# Fitting a two-helix interface to a GIY-YIG domain protein

How does a small binder grip a surface where oily side chains lie among charged groups and exposed backbone? It must cover the nonpolar parts while leaving the polar ones with partners, whether its own atoms or water. That is the problem posed by this site on a GIY-YIG domain-containing protein from the Patescibacteria group. All structures and binding effects described here come from computation, and none has been measured.

The target sequence, which may be one domain of the protein, is: MPRILTWSSLQLLESSIIDNLPQEAGVYRLSYKSADGPYYVFYVGQADNIRERLTQHLNGINTNPCVTTYIKNLKCYFVYTLIAESNLRKDIERTNYDHFKPKCNVQMPAGNFIDINYN

The starting 70-residue minibinder is: QQLPLDSVLQDFVIEALDEASEYYRKNYEKYKKENKGSKASAKLIRKEISEEFDQAFDDAFERILRERLQ

Folding the sequences together gives this model.
Amino acid sequence: MPRILTWSSLQLLESSIIDNLPQEAGVYRLSYKSADGPYYVFYVGQADNIRERLTQHLNGINTNPCVTTYIKNLKCYFVYTLIAESNLRKDIERTNYDHFKPKCNVQMPAGNFIDINYN
Amino acid sequence: QQLPLDSVLQDFVIEALDEASEYYRKNYEKYKKENKGSKASAKLIRKEISEEFDQAFDDAFERILRERLQ
Repeated sequence: MPRILTWSSLQLLESSIIDNLPQEAGVYRLSYKSADGPYYVFYVGQADNIRERLTQHLNGINTNPCVTTYIKNLKCYFVYTLIAESNLRKDIERTNYDHFKPKCNVQMPAGNFIDINYN
Repeated sequence: QQLPLDSVLQDFVIEALDEASEYYRKNYEKYKKENKGSKASAKLIRKEISEEFDQAFDDAFERILRERLQ
């Protein structure tokens, strides 16, 4: 059976929403929506402080150029799950990478595959 | 008539981003090798890669516009 994670609802990547996020550790995904299509995940990550990291992405700080260009040119969204354990965060990040094959993650994350829910 | 212009342009943006992201992936190992140095060198190289990515996106988007909108 998959490990059951509590994923947030899909939220718009904007400062007014990010400023209300908890300052806690977790794993996140960034996505965009085509005009008539589904949401597409273009980046997956993990952080000791989700609010700080998403703020950095929104502002193009310590963010790879691929992510910055997506955020500049498309309406973007995020989901997250709060995970205090560092090794578990790395495993979830790696599993998200394997599942979504996000275009902006150039390097495979270090964690191991684990069976999880995605929403 | 036609899809809204904003919707069509968004699809072109997505296509251009796909092309630029492939360029970034292909050149990432070069970036890693060139980024062996002082912290100042790493910043300068990151800026150059960012500028190259932006240019790749702009070039792809301009080409797509020219080809699709004629």

The site includes a target helix spanning P65 to N73, the adjacent L74, a strand and loop from Y32 to D36, and a loop from P102 to Q107. The binder meets it with two helices. Each round makes one or more replacements in the parent sequence, the best design so far, and is compared with it.

## Round 1: L17Y, S21W and Y24I

What happens when three side chains along the binder's first helix change together?

The result is a large predicted loss, and the parent sequence stays. In the parent, L17 rests against target T69, Y70 and L74, S21 grazes C66, Y70 and K103, and Y24 covers P65 and V106. The variant cannot be placed reliably on the target. Two new aromatic rings may crowd the interface, but no single replacement can be blamed.

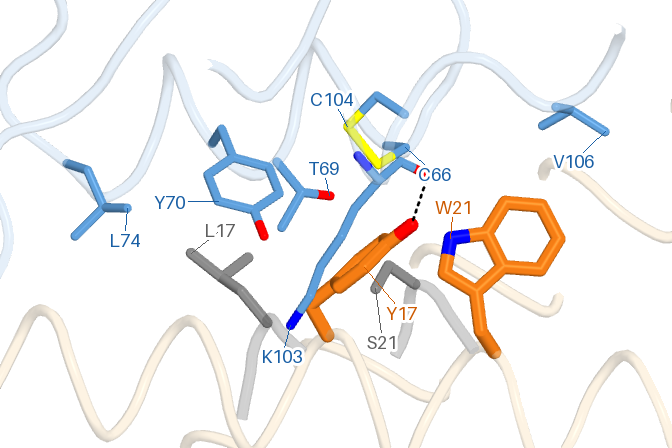
Binder L17Y and S21W near target C66, T69, Y70, L74 and K103, with old side chains in gray, new ones in orange and target residues in blue. The close-ups each come from a single predicted structure, whose polar contacts are dashed; the text goes by what most predictions agree on, which may be fewer bonds.

## Round 2: L17M, I49L and F53Y

How do three chemically modest replacements fare?

Predicted affinity is much lower, so none is kept. Methionine is more flexible than the leucine facing target T69, Y70 and L74. On the binder's second helix, I49 only brushes target P65, while F53 lies over P65, C66 and T69, where a tyrosine hydroxyl might lack a partner. With no dependable model of the complex, the cause remains open.

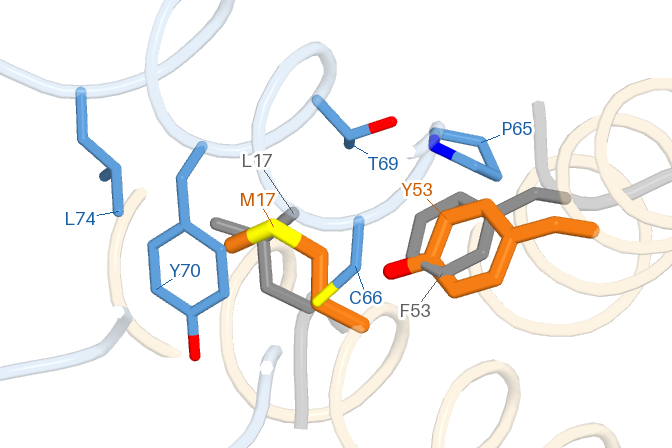
Binder L17M and F53Y beside target P65, C66, T69, Y70 and L74.

## Round 3: S50Q

What does a longer polar side chain do on the second helix?

The modelled interaction gets much stronger, and S50Q joins the parent sequence. Serine hardly reaches target P65. Glutamine lies against P65 and T68 and forms hydrogen bonds to the P65 backbone and to T69, while binder I49 also settles against P65. The likely explanation is reach: the longer chain covers surface and delivers its amide to polar partners.

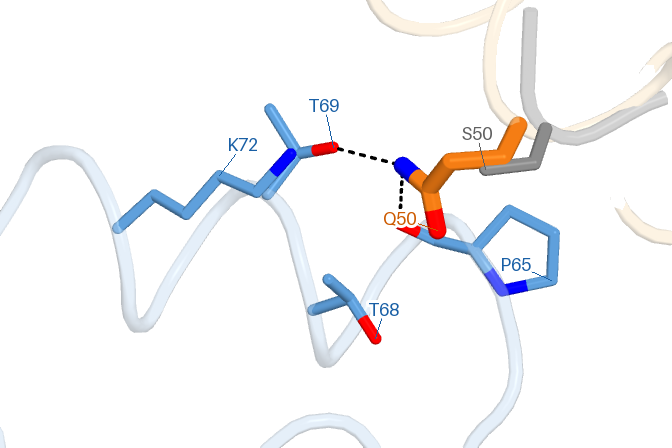
Binder S50Q with target P65, T68, T69 and K72.

## Round 4: I14V

What follows from trimming one carbon off binder I14?

This is predicted to be harmful, and isoleucine stays. It spans target Y32, S34 and L74, whereas valine retains Y32 and L74 but loses S34. The shorter side chain probably fills this largely nonpolar corner less completely.

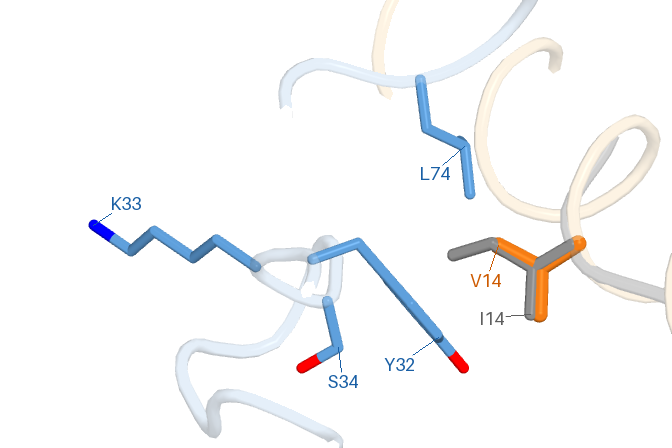
Binder I14V with target Y32, K33, S34 and L74.

## Round 5: D11E, D18E and K32A

What if two aspartates lengthen and a lysine becomes alanine?

Predicted affinity is lower, and the set is dropped. Binder D11 hydrogen-bonds to the backbone of target A35, despite the like charge of nearby D36, and binder D18 bonds to target Y70. Both glutamates lose these bonds, perhaps by overreaching. K32A removes only a glancing contact with target Q107. Binder I14 also loses target S34, and binder R25 its bond to the N105 backbone, so the damage may be shared.

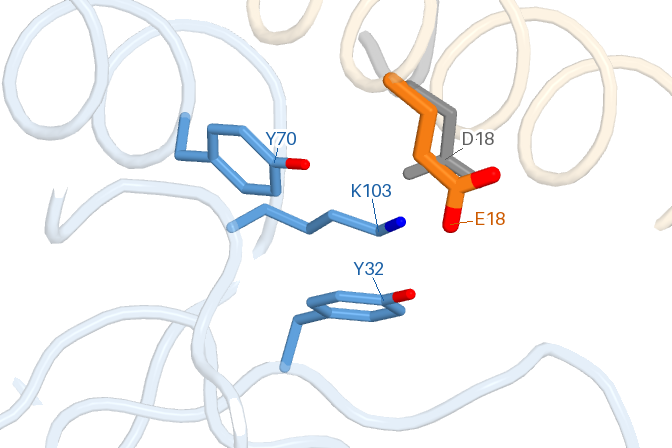
Binder D18E near target Y32, Y70 and K103.

## Round 6: D11P, E22D and A40L

How does the interface respond to a proline, a shorter acid and a loop leucine?

The combination is predicted to be harmless but brings no gain, so the parent sequence stands. Binder D22 keeps the salt bridge that E22 makes with target K103, and position 40 has no lasting target contact either way. Proline gives up the bond from D11 to target A35 but also removes a charge near D36, and binder Q10 picks up A35. Binder S21 gains contact with K103 as I14 loses S34. These small shifts may cancel.

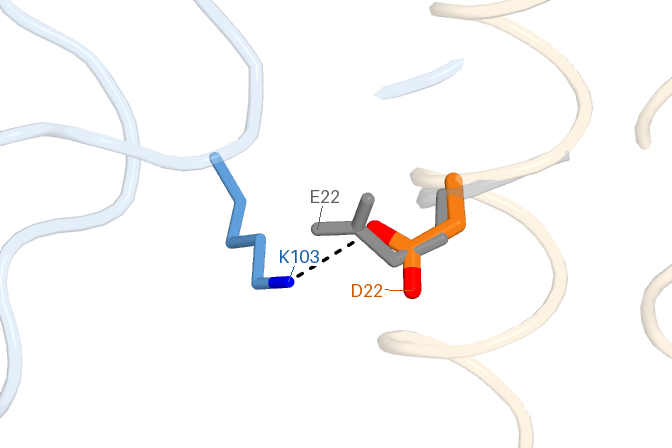
Binder E22D beside target K103.

## Round 7: L17I

What happens when binder L17 becomes its isomer?

A large predicted loss follows, and leucine remains. Isoleucine still meets target T69 and Y70 but no longer L74. Although binder Q10 moves against L74, I14 loses target S34, D18 its bond to Y70, and Y24 its contact with C66. Branching closer to the backbone seems to disturb the seating of the whole helix.

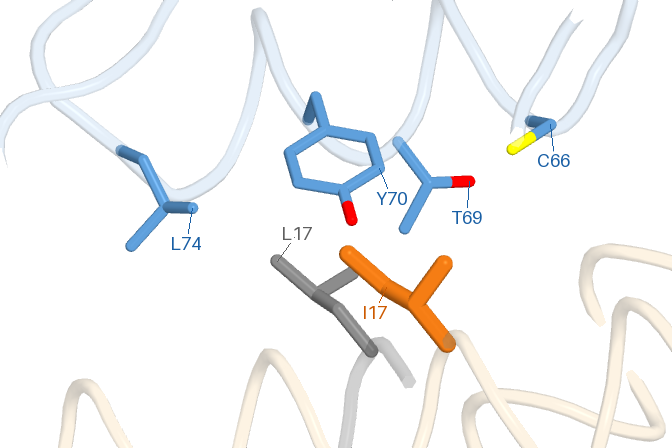
Binder L17I among target C66, T69, Y70 and L74.

## Round 8: L3E and F57Y

What comes of a new charge near the binder's N-terminus and a hydroxyl on F57?

The modelled interaction gets weaker, and neither is retained. Position 3 stays clear of the target, and Y57 lies against target T69 and N73 just as F57 does. Apart from binder I14 losing target S34, little changes, so the contacts do not explain the result well.

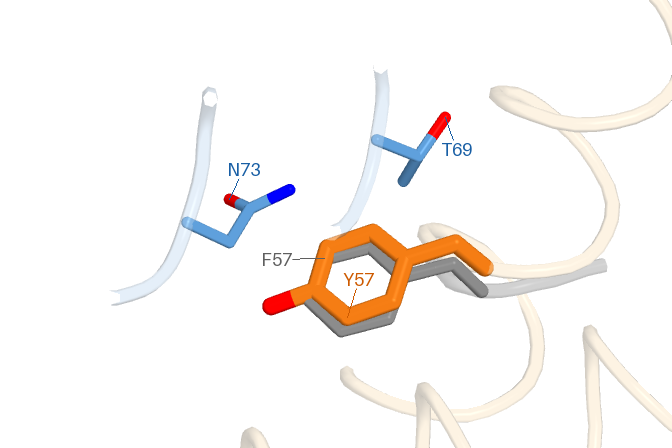
Binder F57Y with target T69 and N73.

## Round 9: D54V

What is the effect of a nonpolar side chain in place of binder D54?

Predicted affinity is far lower, so aspartate stays. It hydrogen-bonds to target T69 and forms a salt bridge with K72, while valine offers only contact with P65. The first helix also shifts: binder Q10 and S21 gain contacts, but D18 loses its bond to target Y70 and Y24 leaves P65 and C66. The polar pairing probably helps hold the binder in register.

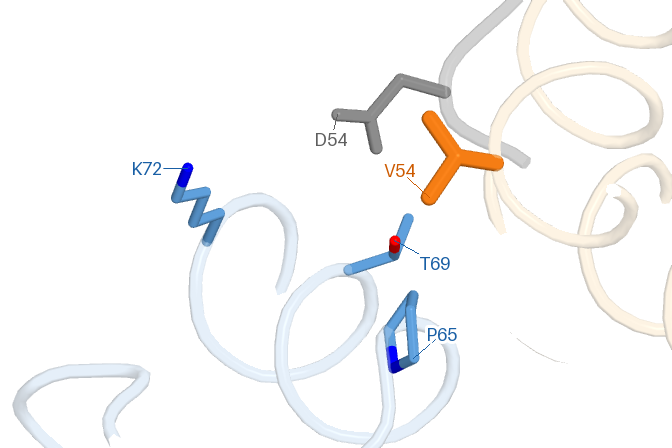
Binder D54V near target P65, T69 and K72.

## Round 10: I14L

How does leucine compare with isoleucine at binder position 14?

It is predicted to be very harmful and is discarded. Leucine keeps target Y32 but loses S34 and L74. Binder S7 and Q10 find new hydrogen bonds to target D36 and A35, yet V13, D18 and Y24 lose contacts with N73, Y70 and C66, respectively. Together with the valine result, this suggests that both size and branching matter here.

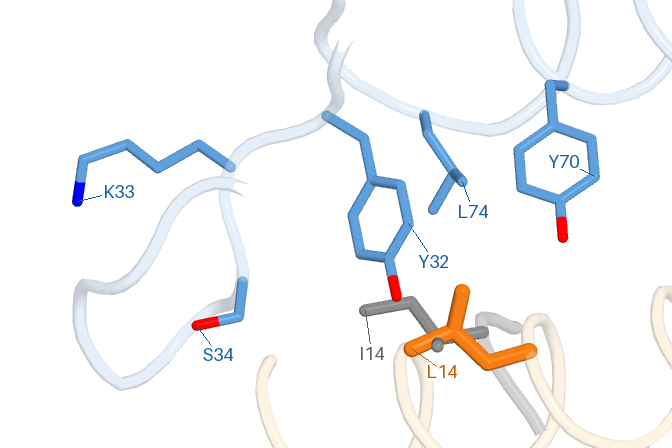
Binder I14L with target Y32, K33, S34, Y70 and L74.

## Round 11: Y24W, G37S and E51R

What does a larger ring do alongside two replacements away from the interface?

Predicted affinity is about the same, and the parent sequence is unchanged. Binder Y24 covers target P65, C66 and V106. Tryptophan adds N64 and C104, with a hydrogen bond to the C104 backbone, but binder R25 loses its bond to the K103 backbone. Positions 37 and 51 make no persistent target contact. Wider coverage evidently need not improve a design.

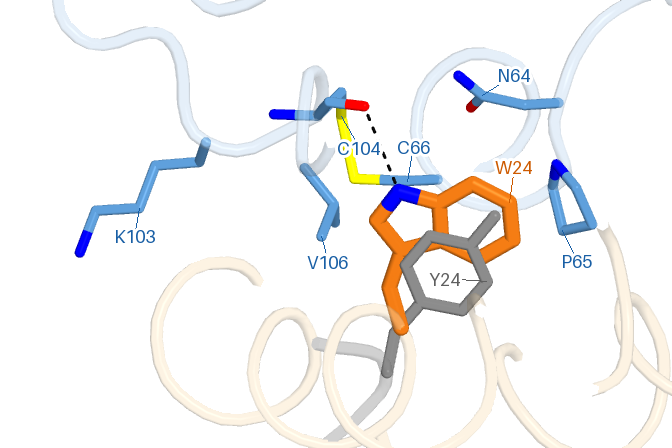
Binder Y24W among target N64, P65, C66, K103, C104 and V106.

## Round 12: E22P

What does proline do within the first helix?

The outcome is a predicted loss, and glutamate is kept. Its salt bridge with target K103 disappears. Binder R46 gains target P65, but L17 loses T69, and D18 and R25 lose their bonds to Y70 and the K103 backbone. Proline cannot donate a backbone hydrogen bond, so a distorted helix may account for these wider effects.

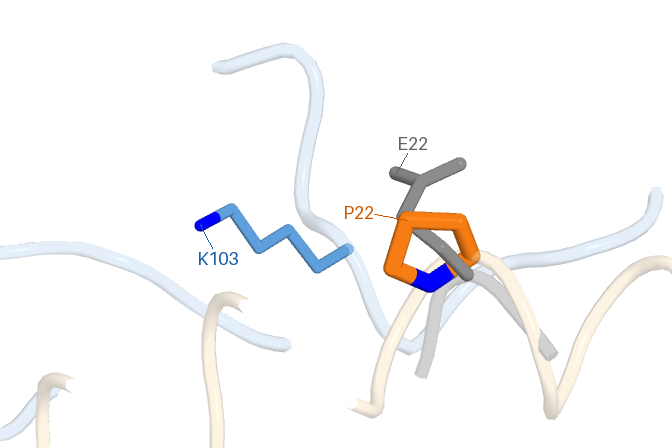
Binder E22P next to target K103.

## Round 13: R25Y and F57T

What if one helix gains a ring while the other gives one up?

The modelled interaction gets far weaker, so both are set aside. Binder R25 hydrogen-bonds to the backbone of target K103 and N105, and tyrosine preserves only its contact with V106. Binder F57 covers target T69 and N73, whereas threonine scarcely reaches T69. Either loss could matter, and this round cannot separate them.

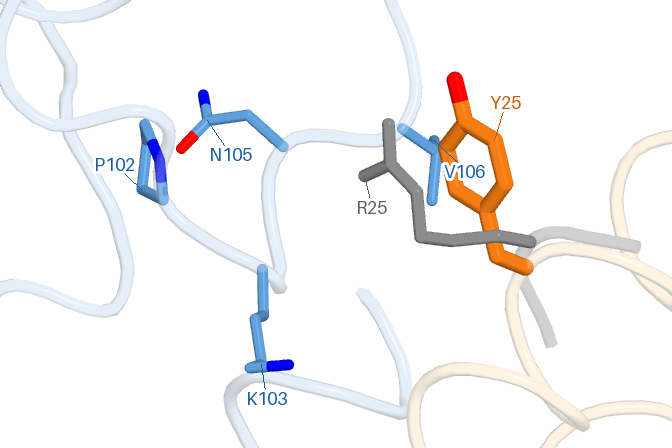
Binder R25Y near target P102, K103, N105 and V106.

## Round 14: L17F

How does phenylalanine fare at binder position 17?

Predicted affinity is much lower, and L17 stays. Leucine nestles among target T69, Y70 and L74, but the variant has no trustworthy bound arrangement. The ring may be too bulky. Since isoleucine also does poorly, nonpolar character alone appears insufficient here.

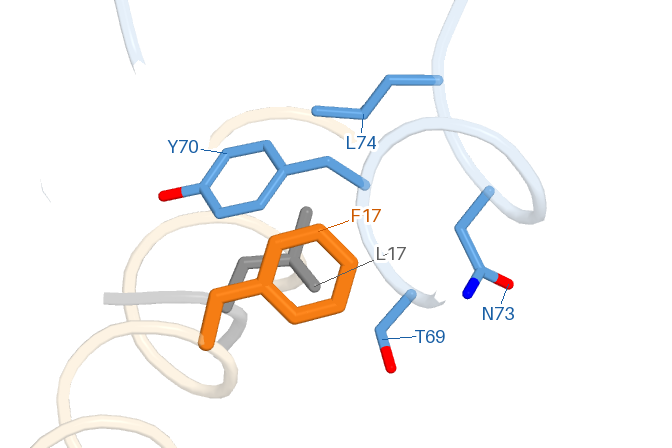
Binder L17F with target T69, Y70, N73 and L74.

## Round 15: V13T and E22N

What happens with a hydroxyl at position 13 and a neutral amide at 22?

The pair is predicted to be helpful, and both enter the parent sequence. Threonine, similar to valine in shape, keeps target N73 and L74 and may suit this partly polar edge. Asparagine exchanges the salt bridge with target K103 for a hydrogen bond, and binder D18 loses its bond to Y70. These contacts do not clearly explain the gain, and neither replacement is tested alone.

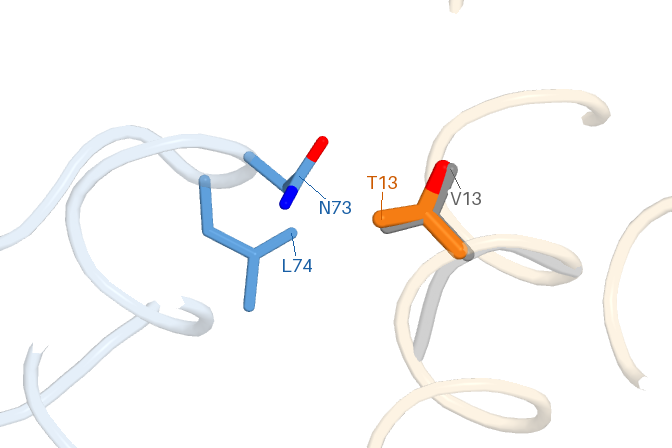
Binder V13T beside target N73 and L74.

## Round 16: S21A, Y23F and Y24W

How does tryptophan at position 24 behave with different companions?

Predicted affinity is higher, and all three are carried forward. Binder A21 sits against target K103, which serine only skims, and alanine generally favors helices. Position 23 stays off the target. W24 again adds target N64 and C104, this time without the hydrogen bond. Binder I49 loses P65, and Q50 its bond to that residue's backbone. Given the unchanged outcome in round 11, the credit belongs to the combination.

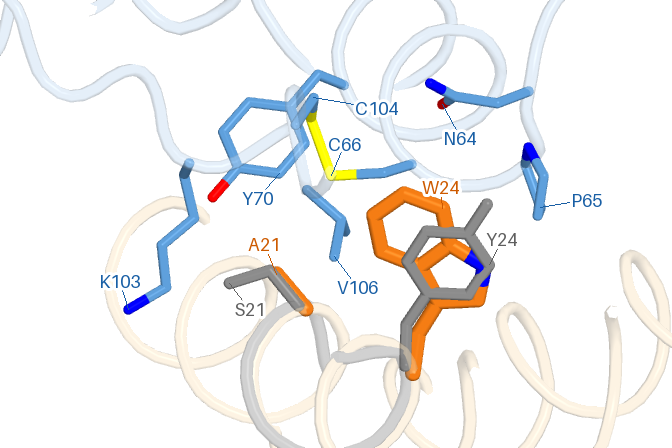
Binder Y24W and S21A with target N64, P65, C66, Y70, K103, C104 and V106.

## Round 17: Q10H

What does histidine do in place of binder Q10?

The modelled interaction is essentially unchanged, and glutamine stays. Histidine preserves the hydrogen bond to the backbone of target K33, adds one to the A35 backbone and touches S34. At this edge, new bonds may merely replace bonds to water.

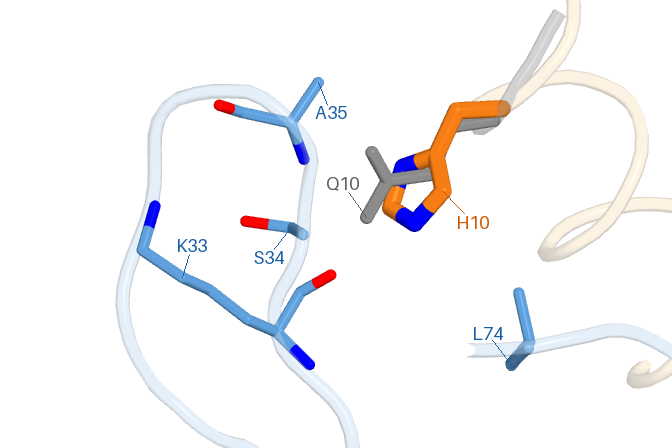
Binder Q10H with target K33, S34, A35 and L74.

## The resulting design

The best design comes from round 16 and carries V13T, S21A, E22N, Y23F, Y24W and S50Q. Its interface is modelled with confidence, and its predicted affinity is far higher than that of the starting binder.

Its sequence is: QQLPLDSVLQDFTIEALDEAANFWRKNYEKYKKENKGSKASAKLIRKEIQEEFDQAFDDAFERILRERLQ

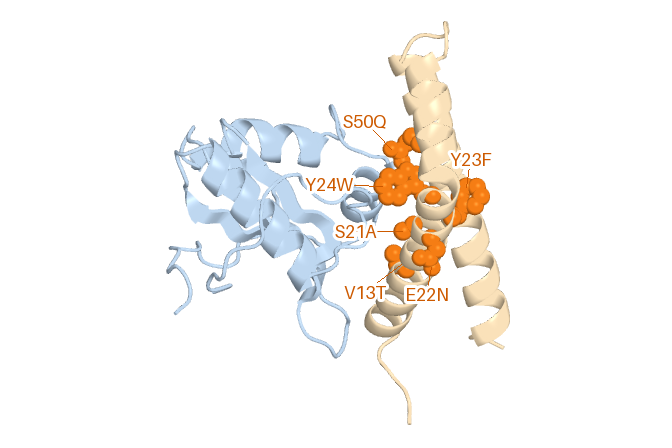
The whole final complex, with the target in pale blue, the binder in pale orange and side chains that differ from the start as orange spheres.

## What does this target want from a binder?

The predictions favor a closely fitted nonpolar center: binder I14 against target Y32, S34 and L74, and binder L17 against T69, Y70 and L74. Aromatic binder residues surround it, with W24 over target N64 to C66, C104 and V106, Y28 at V106 and Q107, and F53 and F57 along the target helix. Their individual contributions are not isolated.

They also favor polar side chains that reach their partners. Binder Q50 gives the clearest single gain, and both it and D54 hydrogen-bond to target T69. Binder R25 bonds to the backbone of target K103 and N105, while binder D18, A21 and N22 gather around K103. Position 10 accepts glutamine or histidine, and the best design has a small polar threonine at 13.

The predictions argue against reshaping I14 or L17, even to an isomer, against trading D54 for a nonpolar residue such as valine, and against proline at position 22. Extra contacts alone are no assurance of a predicted gain, especially when the rest of the interface loses its fit.